The starting design is a 91-residue helical minibinder set against an excisionase from Alteromonadales. Its second and third helices make most of the contacts, with help from the first helix and nearby loops.

Target sequence: MKNTPFKADSRLIQLGWVHPRVIEALKGLTSDQLSTRRKSGKFVEGKHWMKDPMGTVMWNFENLDAWIEGVE

Starting binder: SVEETIDELARIVREIYRDAGAREHSDEDVYNYAKRIIETALEYFGLAGLEKEVLLALRDTAEDDPDLREAFKRKRRELRRFLRRVRRENQ

Predicted structure:
């Protein structure tokens, strides 16, 4: 029996797009590791990362969980 | 007071981007950027970590833009004074 998260577009259930410092604090991937892997093509733009209007690389918290677990 | 801190960071960020010759960003974009940085620092690192985390966040945004990097360096002393004042006034 799989507990699949509710897929409604609700910000209250998901962290969504977060600063790389949040990823380091909560998942242990450092900003340098994220940047290196992004630049080498390990992550998919629009899925795992995107740039905000000021140029900051933002990361999708939930999609990185899927990547870490091997399910994409 | 958090709102005042966000507003002041937004002002400094606008100065940094203008000093770097970057395109003009909307007030909303600059404010949201500053808000995200301040709120992330406070939520995950606390008032004690505010200065360090704000400075690291700005450095990370400038990682691939030499003009932003140099503009950030020129503002670093002002940023530190501002963030230390915030900590002092909110302890």
């Amino acid at each position: 029996m799989k507990n699949t998260p509710f897929k409604a577009d609700s910000r209250l259930i998901q962290l969504g797009w977060v600063h790389p410092r949040v990823i380091e604090a909560l998942k242990g991937l450092t900003s340098d590791q994220l940047s290196t892997r992004r630049k080498s093509g390990k992550f998919v733009e629009g899925k795992h990362w995107m740039k905000d209007p000021m140029g900051t690389v933002m990361w999708n918290f939930e999609n990185l969980d899927a990547w870490i677990e091997g399910v994409e | 007071s958090v709102e005042e801190t966000i507003d002041e960071l937004a002002r400094i960020v606008r100065e940094i981007y203008r000093d770097a010759g970057a395109r003009e960003h909307s007030d909303e974009d600059v404010y949201n950027y500053a808000k995200r940085i301040i709120e992330t620092a406070l939520e995950y690192f606390g008032l004690a970590g505010l200065e360090k985390e704000v400075l690291l966040a700005l450095r990370d945004t400038a990682e691939d833009d030499p003009d932003l990097r140099e503009a950030f360096k020129r503002k670093r002393r002002e940023l530190r004074r501002f963030l230390r004042r915030v900590r002092r006034e909110n302890q």

Binder residues Tyr17, His25, Val30 and Tyr33 gather around the target's loop residue Met54, while Tyr44 and Phe45 cover a nonpolar helical patch of target Val22, Ala25 and Leu26. Salt bridges join Arg36 to target Asp52, Glu53 to target Arg21, and Glu63 and Asp64 to target Lys39. Residues belong to the binder unless marked as the target's.

All structures here are computed, and each replacement's effect is inferred from how a model rates the predicted interface, not from measurement.

## Step 1

What follows from changing tyrosine 44 to phenylalanine and leucine 79 to isoleucine?

The variant scores about level with the start, which remains the current lead. Tyr44 loses its hydroxyl but keeps the ring that lay against target Val22 and Leu26, and Leu79 had no regular target contact. The variant's placement is too uncertain to describe new contacts.

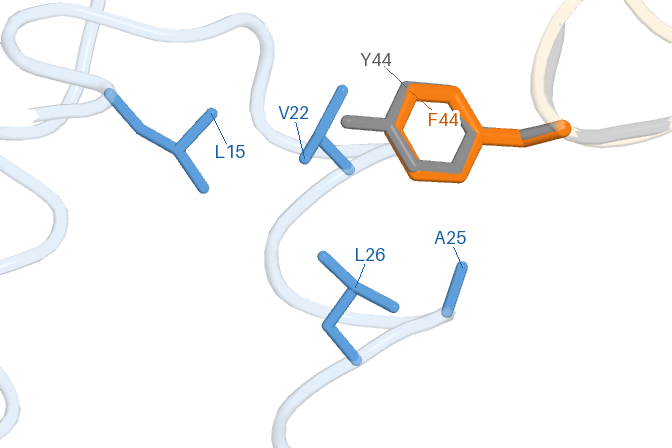
Tyrosine 44 to phenylalanine, laid onto the earlier pose near target Val22, Ala25 and Leu26, with the old side chain gray, the new one orange and target residues blue. Each close-up shows one of several predicted models, with close polar atoms joined by dashes; the description keeps to bonds found in a majority of the models.

## Step 2

How does the design fare with phenylalanine 45 to aspartate and aspartate 64 to asparagine?

This is a predicted loss. A charge replaces the ring that rested on target Ala25, and a neutral amide replaces the acid paired with target Lys39. Either could be costly, but the model offers no reliable arrangement to inspect.

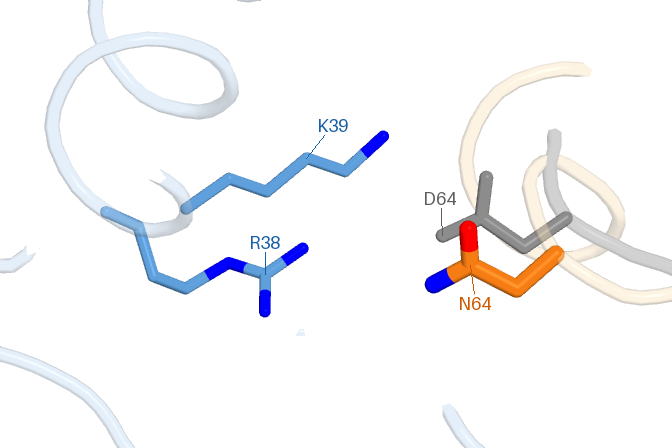
Aspartate 64 to asparagine, with target Arg38 and Lys39.

## Step 3

What about tyrosine 44 to phenylalanine, glutamate 53 to isoleucine, leucine 56 to aspartate and alanine 57 to histidine?

The prediction hardly moves, so the start stays. Phe44 still meets target Val22 and Leu26, and Asp56 still lies against target Arg21. Ile53 gives up the salt bridge to that arginine, but Asp60 forms one, and His57 hydrogen-bonds to target His19. Meanwhile Arg59 approaches the like-charged target Arg21, and Glu63 loses its hydrogen bond to target Ser35. These changes may roughly cancel.

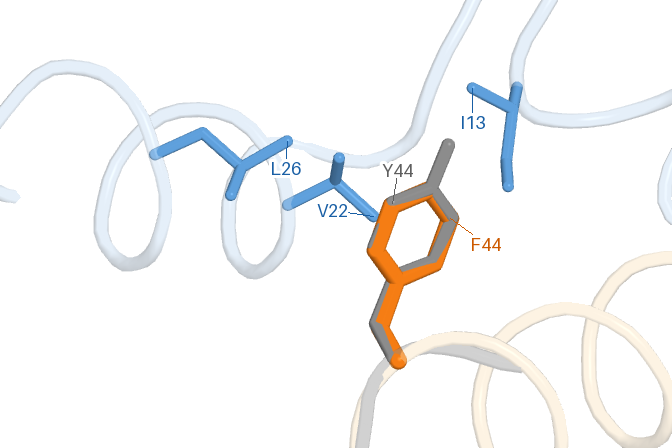
Tyrosine 44 to phenylalanine in the new pose, with target Ile13, Val22 and Leu26.

## Step 4

What does threonine 40 to isoleucine do on its own?

It brings a large predicted gain and becomes the current lead. Thr40, on the second helix, only grazed target Val22, whereas Ile40 packs against both target His19 and Val22. A larger, nonpolar side chain probably fills space that threonine left open. Elsewhere, Arg36 now touches target His19, Tyr44 reaches target Ala25, and Asp64 adds a salt bridge to target Lys51.

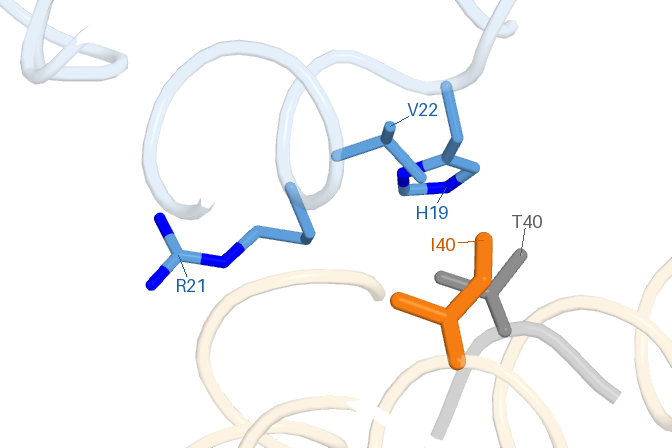
Threonine 40 to isoleucine, with target His19, Arg21 and Val22.

## Step 5

How do isoleucine 40 to leucine and aspartate 64 to methionine compare with that lead?

The pair scores far below it. Leu40 keeps the contacts with target His19 and Val22, but Met64 merely brushes target Gly55, where Asp64 paired with target Arg38, Lys39 and Lys51. Abandoning that positive cluster is a plausible cause, though leucine's different branching may also matter.

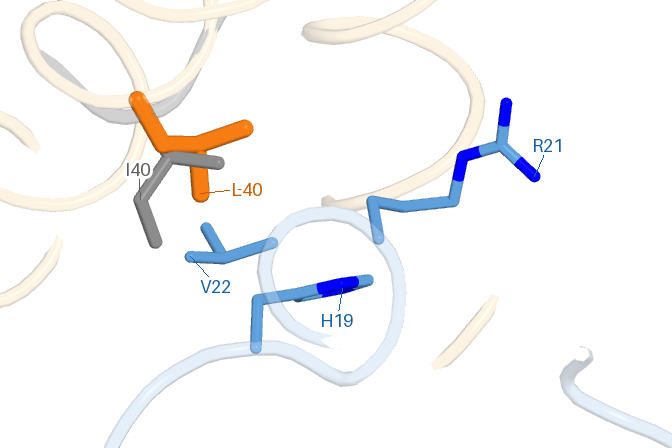
Isoleucine 40 to leucine in the new pose, with target His19, Arg21 and Val22.

## Step 6

What comes of glutamate 43 to isoleucine with glycine 49 to asparagine?

By the model, this variant is more likely to bind, and both replacements are carried forward. Neither position steadily touches the target before or after. Phe45 gains contact with target Arg21, Thr61 trades its hydrogen bond to target Thr56 for contact with target Gly55, and Arg36 leaves target Met58. These shifts do not clearly explain the gain.

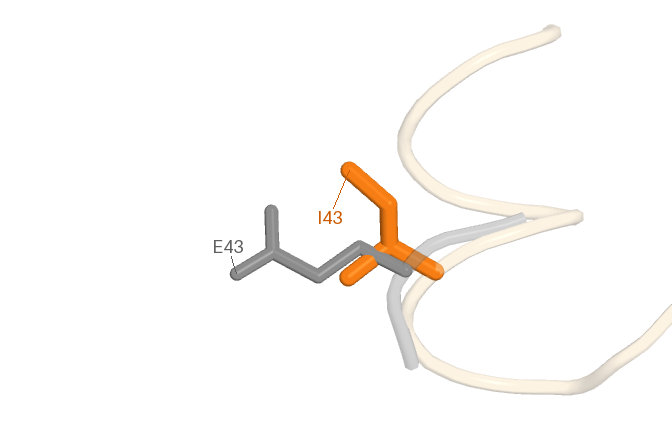
Glutamate 43 to isoleucine, with no target residue near enough to draw.

## Step 7

What happens with tyrosine 44 to phenylalanine alone?

The predicted loss is large. Tyr44 lay across target Val22, Ala25 and Leu26, and the variant cannot be placed with confidence. No hydrogen bond to the target was seen for the hydroxyl, so the contacts leave the drop unexplained.

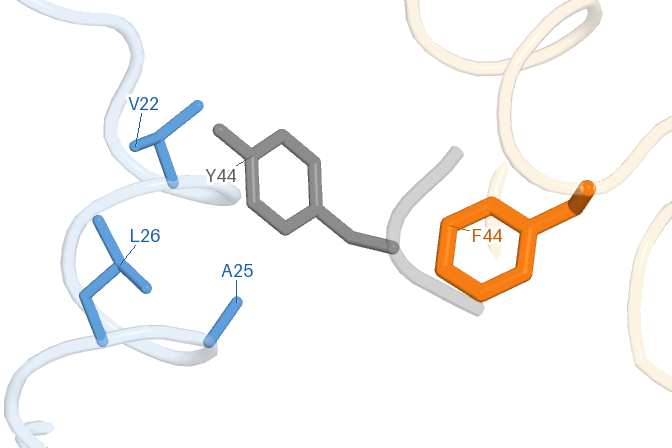
Tyrosine 44 to phenylalanine, laid onto the earlier pose beside target Val22, Ala25 and Leu26.

## Step 8

And if tyrosine 17 to tryptophan accompanies tyrosine 44 to phenylalanine?

The design scores below the current lead. Phe44 covers the same patch as Tyr44. Trp17 stays against target Met54 but lacks tyrosine's hydrogen bond to its backbone, and His25 loses its bond to the backbone of target Pro53.

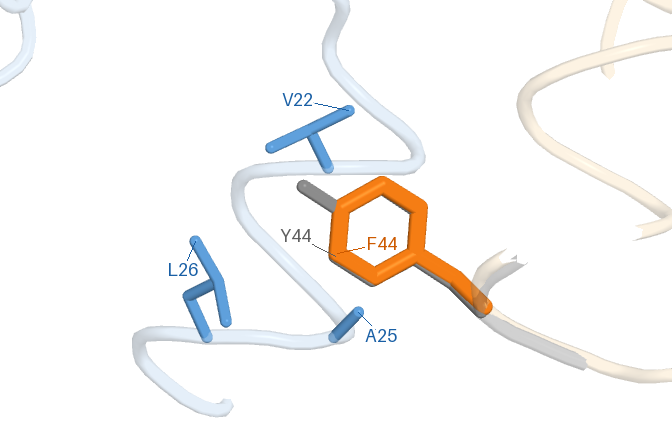
Tyrosine 44 to phenylalanine, with target Val22, Ala25 and Leu26.

## Step 9

How does tyrosine 17 to tryptophan fare by itself?

The model finds it less likely to bind. Packing against target Met54 survives, but the same backbone hydrogen bonds disappear. In these surroundings, the bulkier ring may fit the target's loop less well.

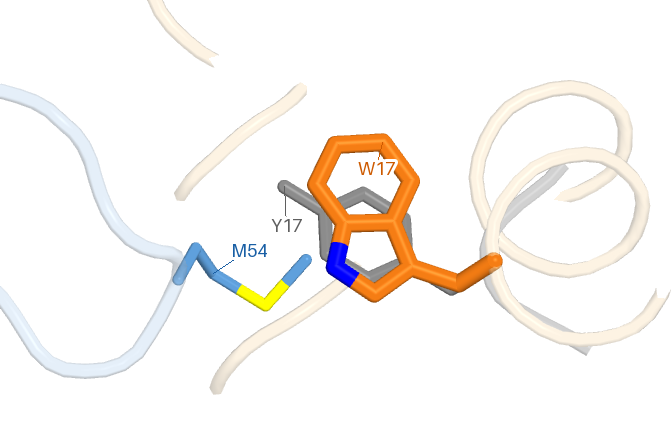
Tyrosine 17 to tryptophan, with target Met54.

## Step 10

What is the effect of tyrosine 44 to phenylalanine, glutamate 53 to isoleucine, arginine 69 to tyrosine and arginine 76 to glutamate?

Together they give a large predicted loss. Phe44 keeps its patch and adds target Ile13, while positions 69 and 76 have no steady partners on the target. Target Arg21 loses Glu53 and Phe45 but gains Asp60. The replacements at 44 and 53 were tolerated in step 3, so the missing Glu53 bridge is an incomplete explanation.

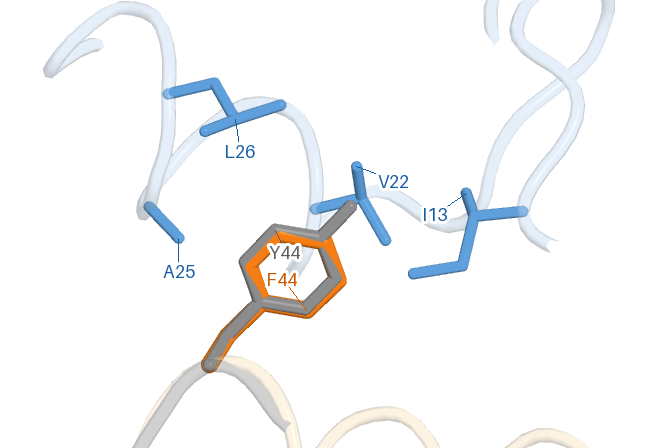
Tyrosine 44 to phenylalanine in the new pose, with target Ile13, Val22, Ala25 and Leu26.

## Step 11

Where do isoleucine 40 to aspartate and tyrosine 44 to phenylalanine leave the design?

It scores far below the current lead. Asp40 keeps target Val22 but loses target His19, and Phe44 exchanges target Ala25 for target Leu15. A charge probably suits this site poorly, although Phe44 alone also produced a large predicted loss.

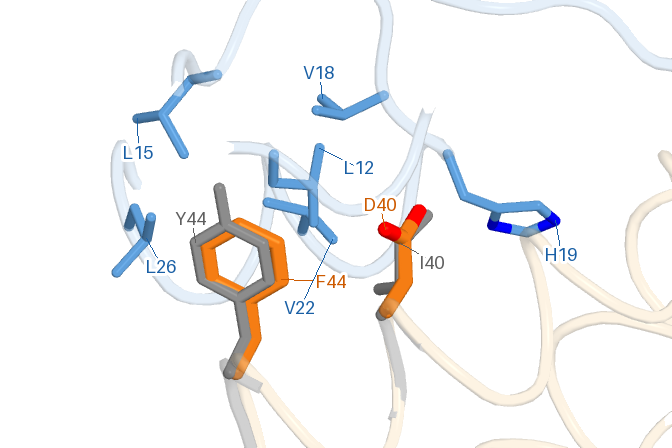
Isoleucine 40 to aspartate and tyrosine 44 to phenylalanine in the new pose, near target Leu15, His19, Val22 and Leu26.

## Step 12

What results from valine 30 to lysine and aspartate 60 to leucine?

Binding becomes much less likely by the model, which settles on no dependable pose. Lysine brings charge where valine touched the nonpolar target Met54, and leucine cannot supply aspartate's hydrogen bond to target Ser31. Either mismatch could contribute.

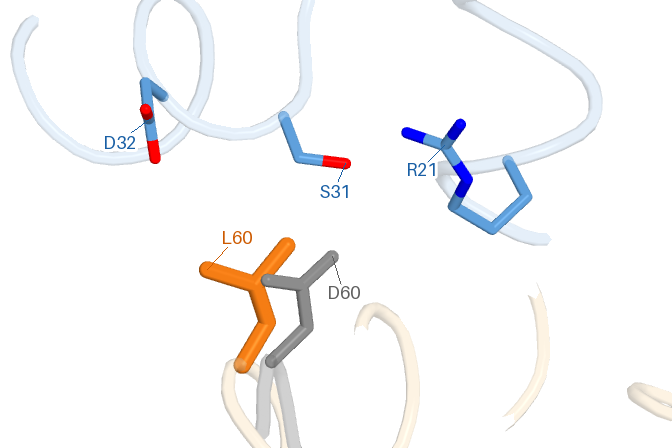
Aspartate 60 to leucine, laid onto the earlier pose near target Arg21, Ser31 and Asp32.

## Step 13

How does the model respond to tyrosine 44 to arginine and glutamate 53 to arginine?

It predicts a large loss and leaves the new contacts uncertain. In the old arrangement, Arg44 would face the nonpolar patch and Arg53 would meet target Arg21, presumably turning attraction into repulsion.

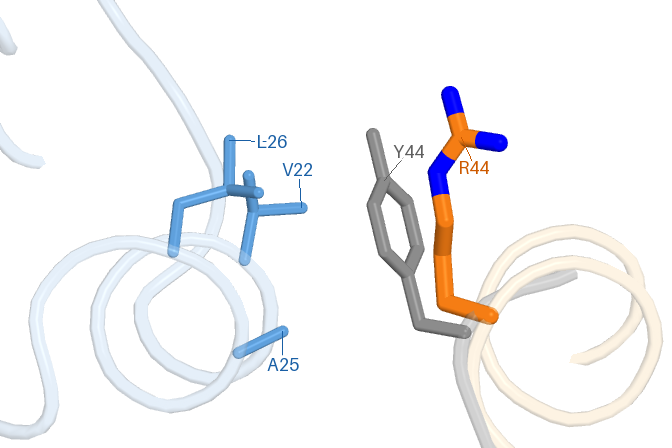
Tyrosine 44 to arginine, laid onto the earlier pose beside target Val22, Ala25 and Leu26.

## Step 14

What about valine 30 to leucine with glutamate 53 to aspartate?

This pair scores far below the current lead, with no trustworthy placement. Both replacements preserve chemistry but alter size: leucine may crowd target Met54, and the shorter aspartate may struggle to reach target Arg21.

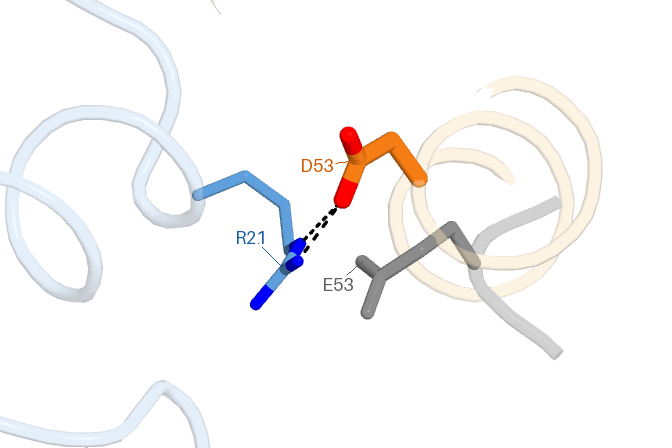
Glutamate 53 to aspartate, with target Arg21.

## Step 15

What do tyrosine 33 to lysine and phenylalanine 45 to methionine produce?

A large predicted loss follows. Flexible chains replace the rings that rested on target Met54 and on target Arg21 and Ala25, respectively. Poorer packing is plausible, but the variant's position is unresolved.

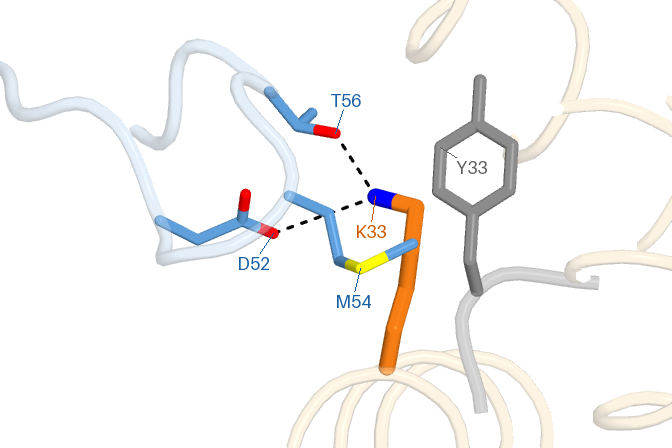
Tyrosine 33 to lysine, with target Asp52, Met54 and Thr56.

## Step 16

How do arginine 36 to alanine, glutamate 53 to aspartate, aspartate 60 to glutamate and aspartate 64 to tyrosine fare together?

The model rates the variant far less likely to bind and cannot seat it confidently. Ala36 cannot form a salt bridge with target Asp52, nor Tyr64 with the target's positive cluster. The acids facing target Arg21 and Ser31 also change length, so no single cause can be assigned.

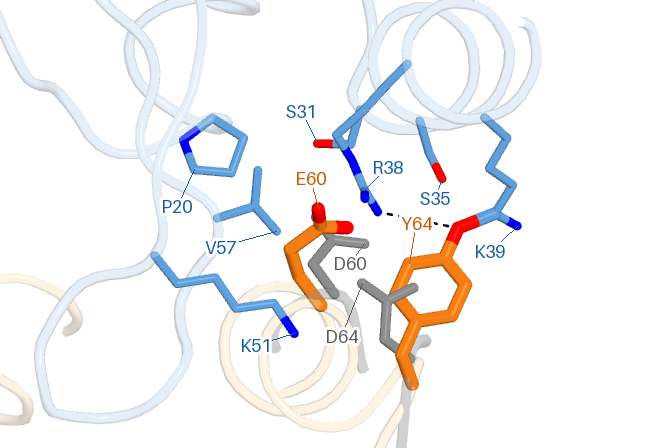
Aspartate 64 to tyrosine and aspartate 60 to glutamate, near target Ser31, Arg38, Lys39 and Lys51.

## Step 17

What follows from tyrosine 17 to tryptophan, tyrosine 33 to methionine, arginine 36 to glutamate and tyrosine 44 to phenylalanine?

The combination is a predicted gain and becomes the current lead. Trp17 both packs against target Met54 and hydrogen-bonds to its backbone, a bond it lacked in steps 8 and 9. Met33 keeps contact with that methionine and Asp29 joins in; perhaps the slimmer Met33 makes room for tryptophan. Phe44 holds its patch, and Thr61 regains its hydrogen bond to target Thr56.

Against this, His25 loses its bond to target Pro53, and Glu36, still touching target His19, puts a like charge beside target Asp52. The credit belongs to the set as a whole.

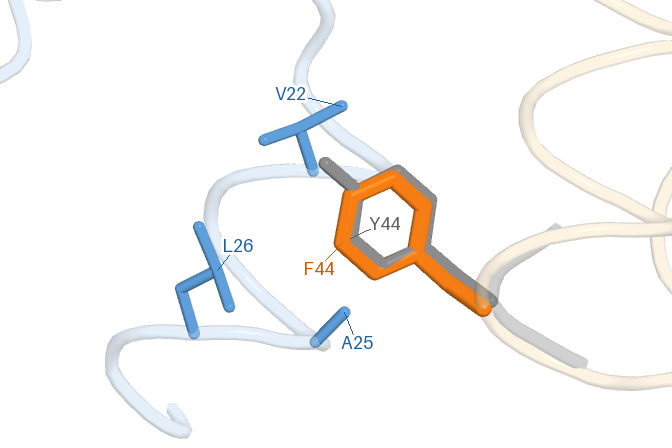
Tyrosine 44 to phenylalanine, beside target Val22, Ala25 and Leu26.

## The resulting design

The step 17 design is the best overall and scores far above the start. It carries Ile40 from step 4, Ile43 and Asn49 from step 6, and Trp17, Met33, Glu36 and Phe44.

Final binder: SVEETIDELARIVREIWRDAGAREHSDEDVYNMAKEIIEIALIFFGLANLEKEVLLALRDTAEDDPDLREAFKRKRRELRRFLRRVRRENQ

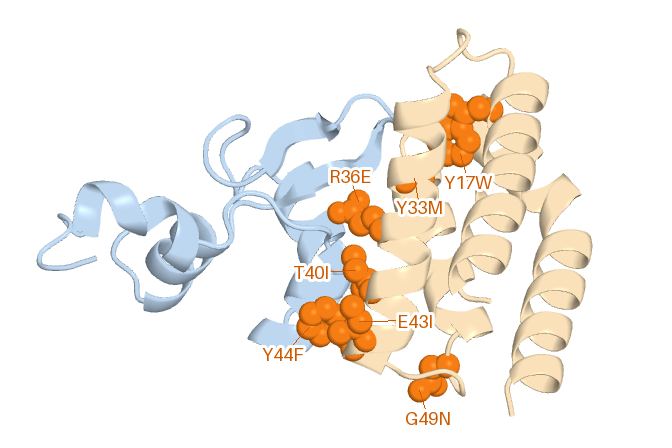
The final complex, with the target pale blue, the binder pale orange and side chains that differ from the start as orange spheres.

## What this target wants

The predictions favor a nonpolar face on the binder's second helix. The clearest evidence is for isoleucine at 40, against target His19 and Val22, while aromatic rings at 44 and 45 extend the cover over target Ala25 and Leu26. Around target Met54, they favor valine at 30, an uncharged packing residue at 33, and a ring at 17 that also hydrogen-bonds to the target's backbone.

On the polar side, the model prefers acids: Asp64 for target Arg38, Lys39 and Lys51, Glu53 for target Arg21, and Asp60 and Glu63 for target Ser31 and Ser35, respectively. This evidence is less direct, since Glu63 is never replaced and the others change only alongside further replacements.

The predictions argue against adding charge at 30, 33, 40, 44 or 45, or removing it at 64, though these too come from combined changes. Even conservative replacements depend on context: Trp17 and Phe44 are each a predicted loss alone, yet both belong to the top-scoring design when Met33 and Glu36 accompany them.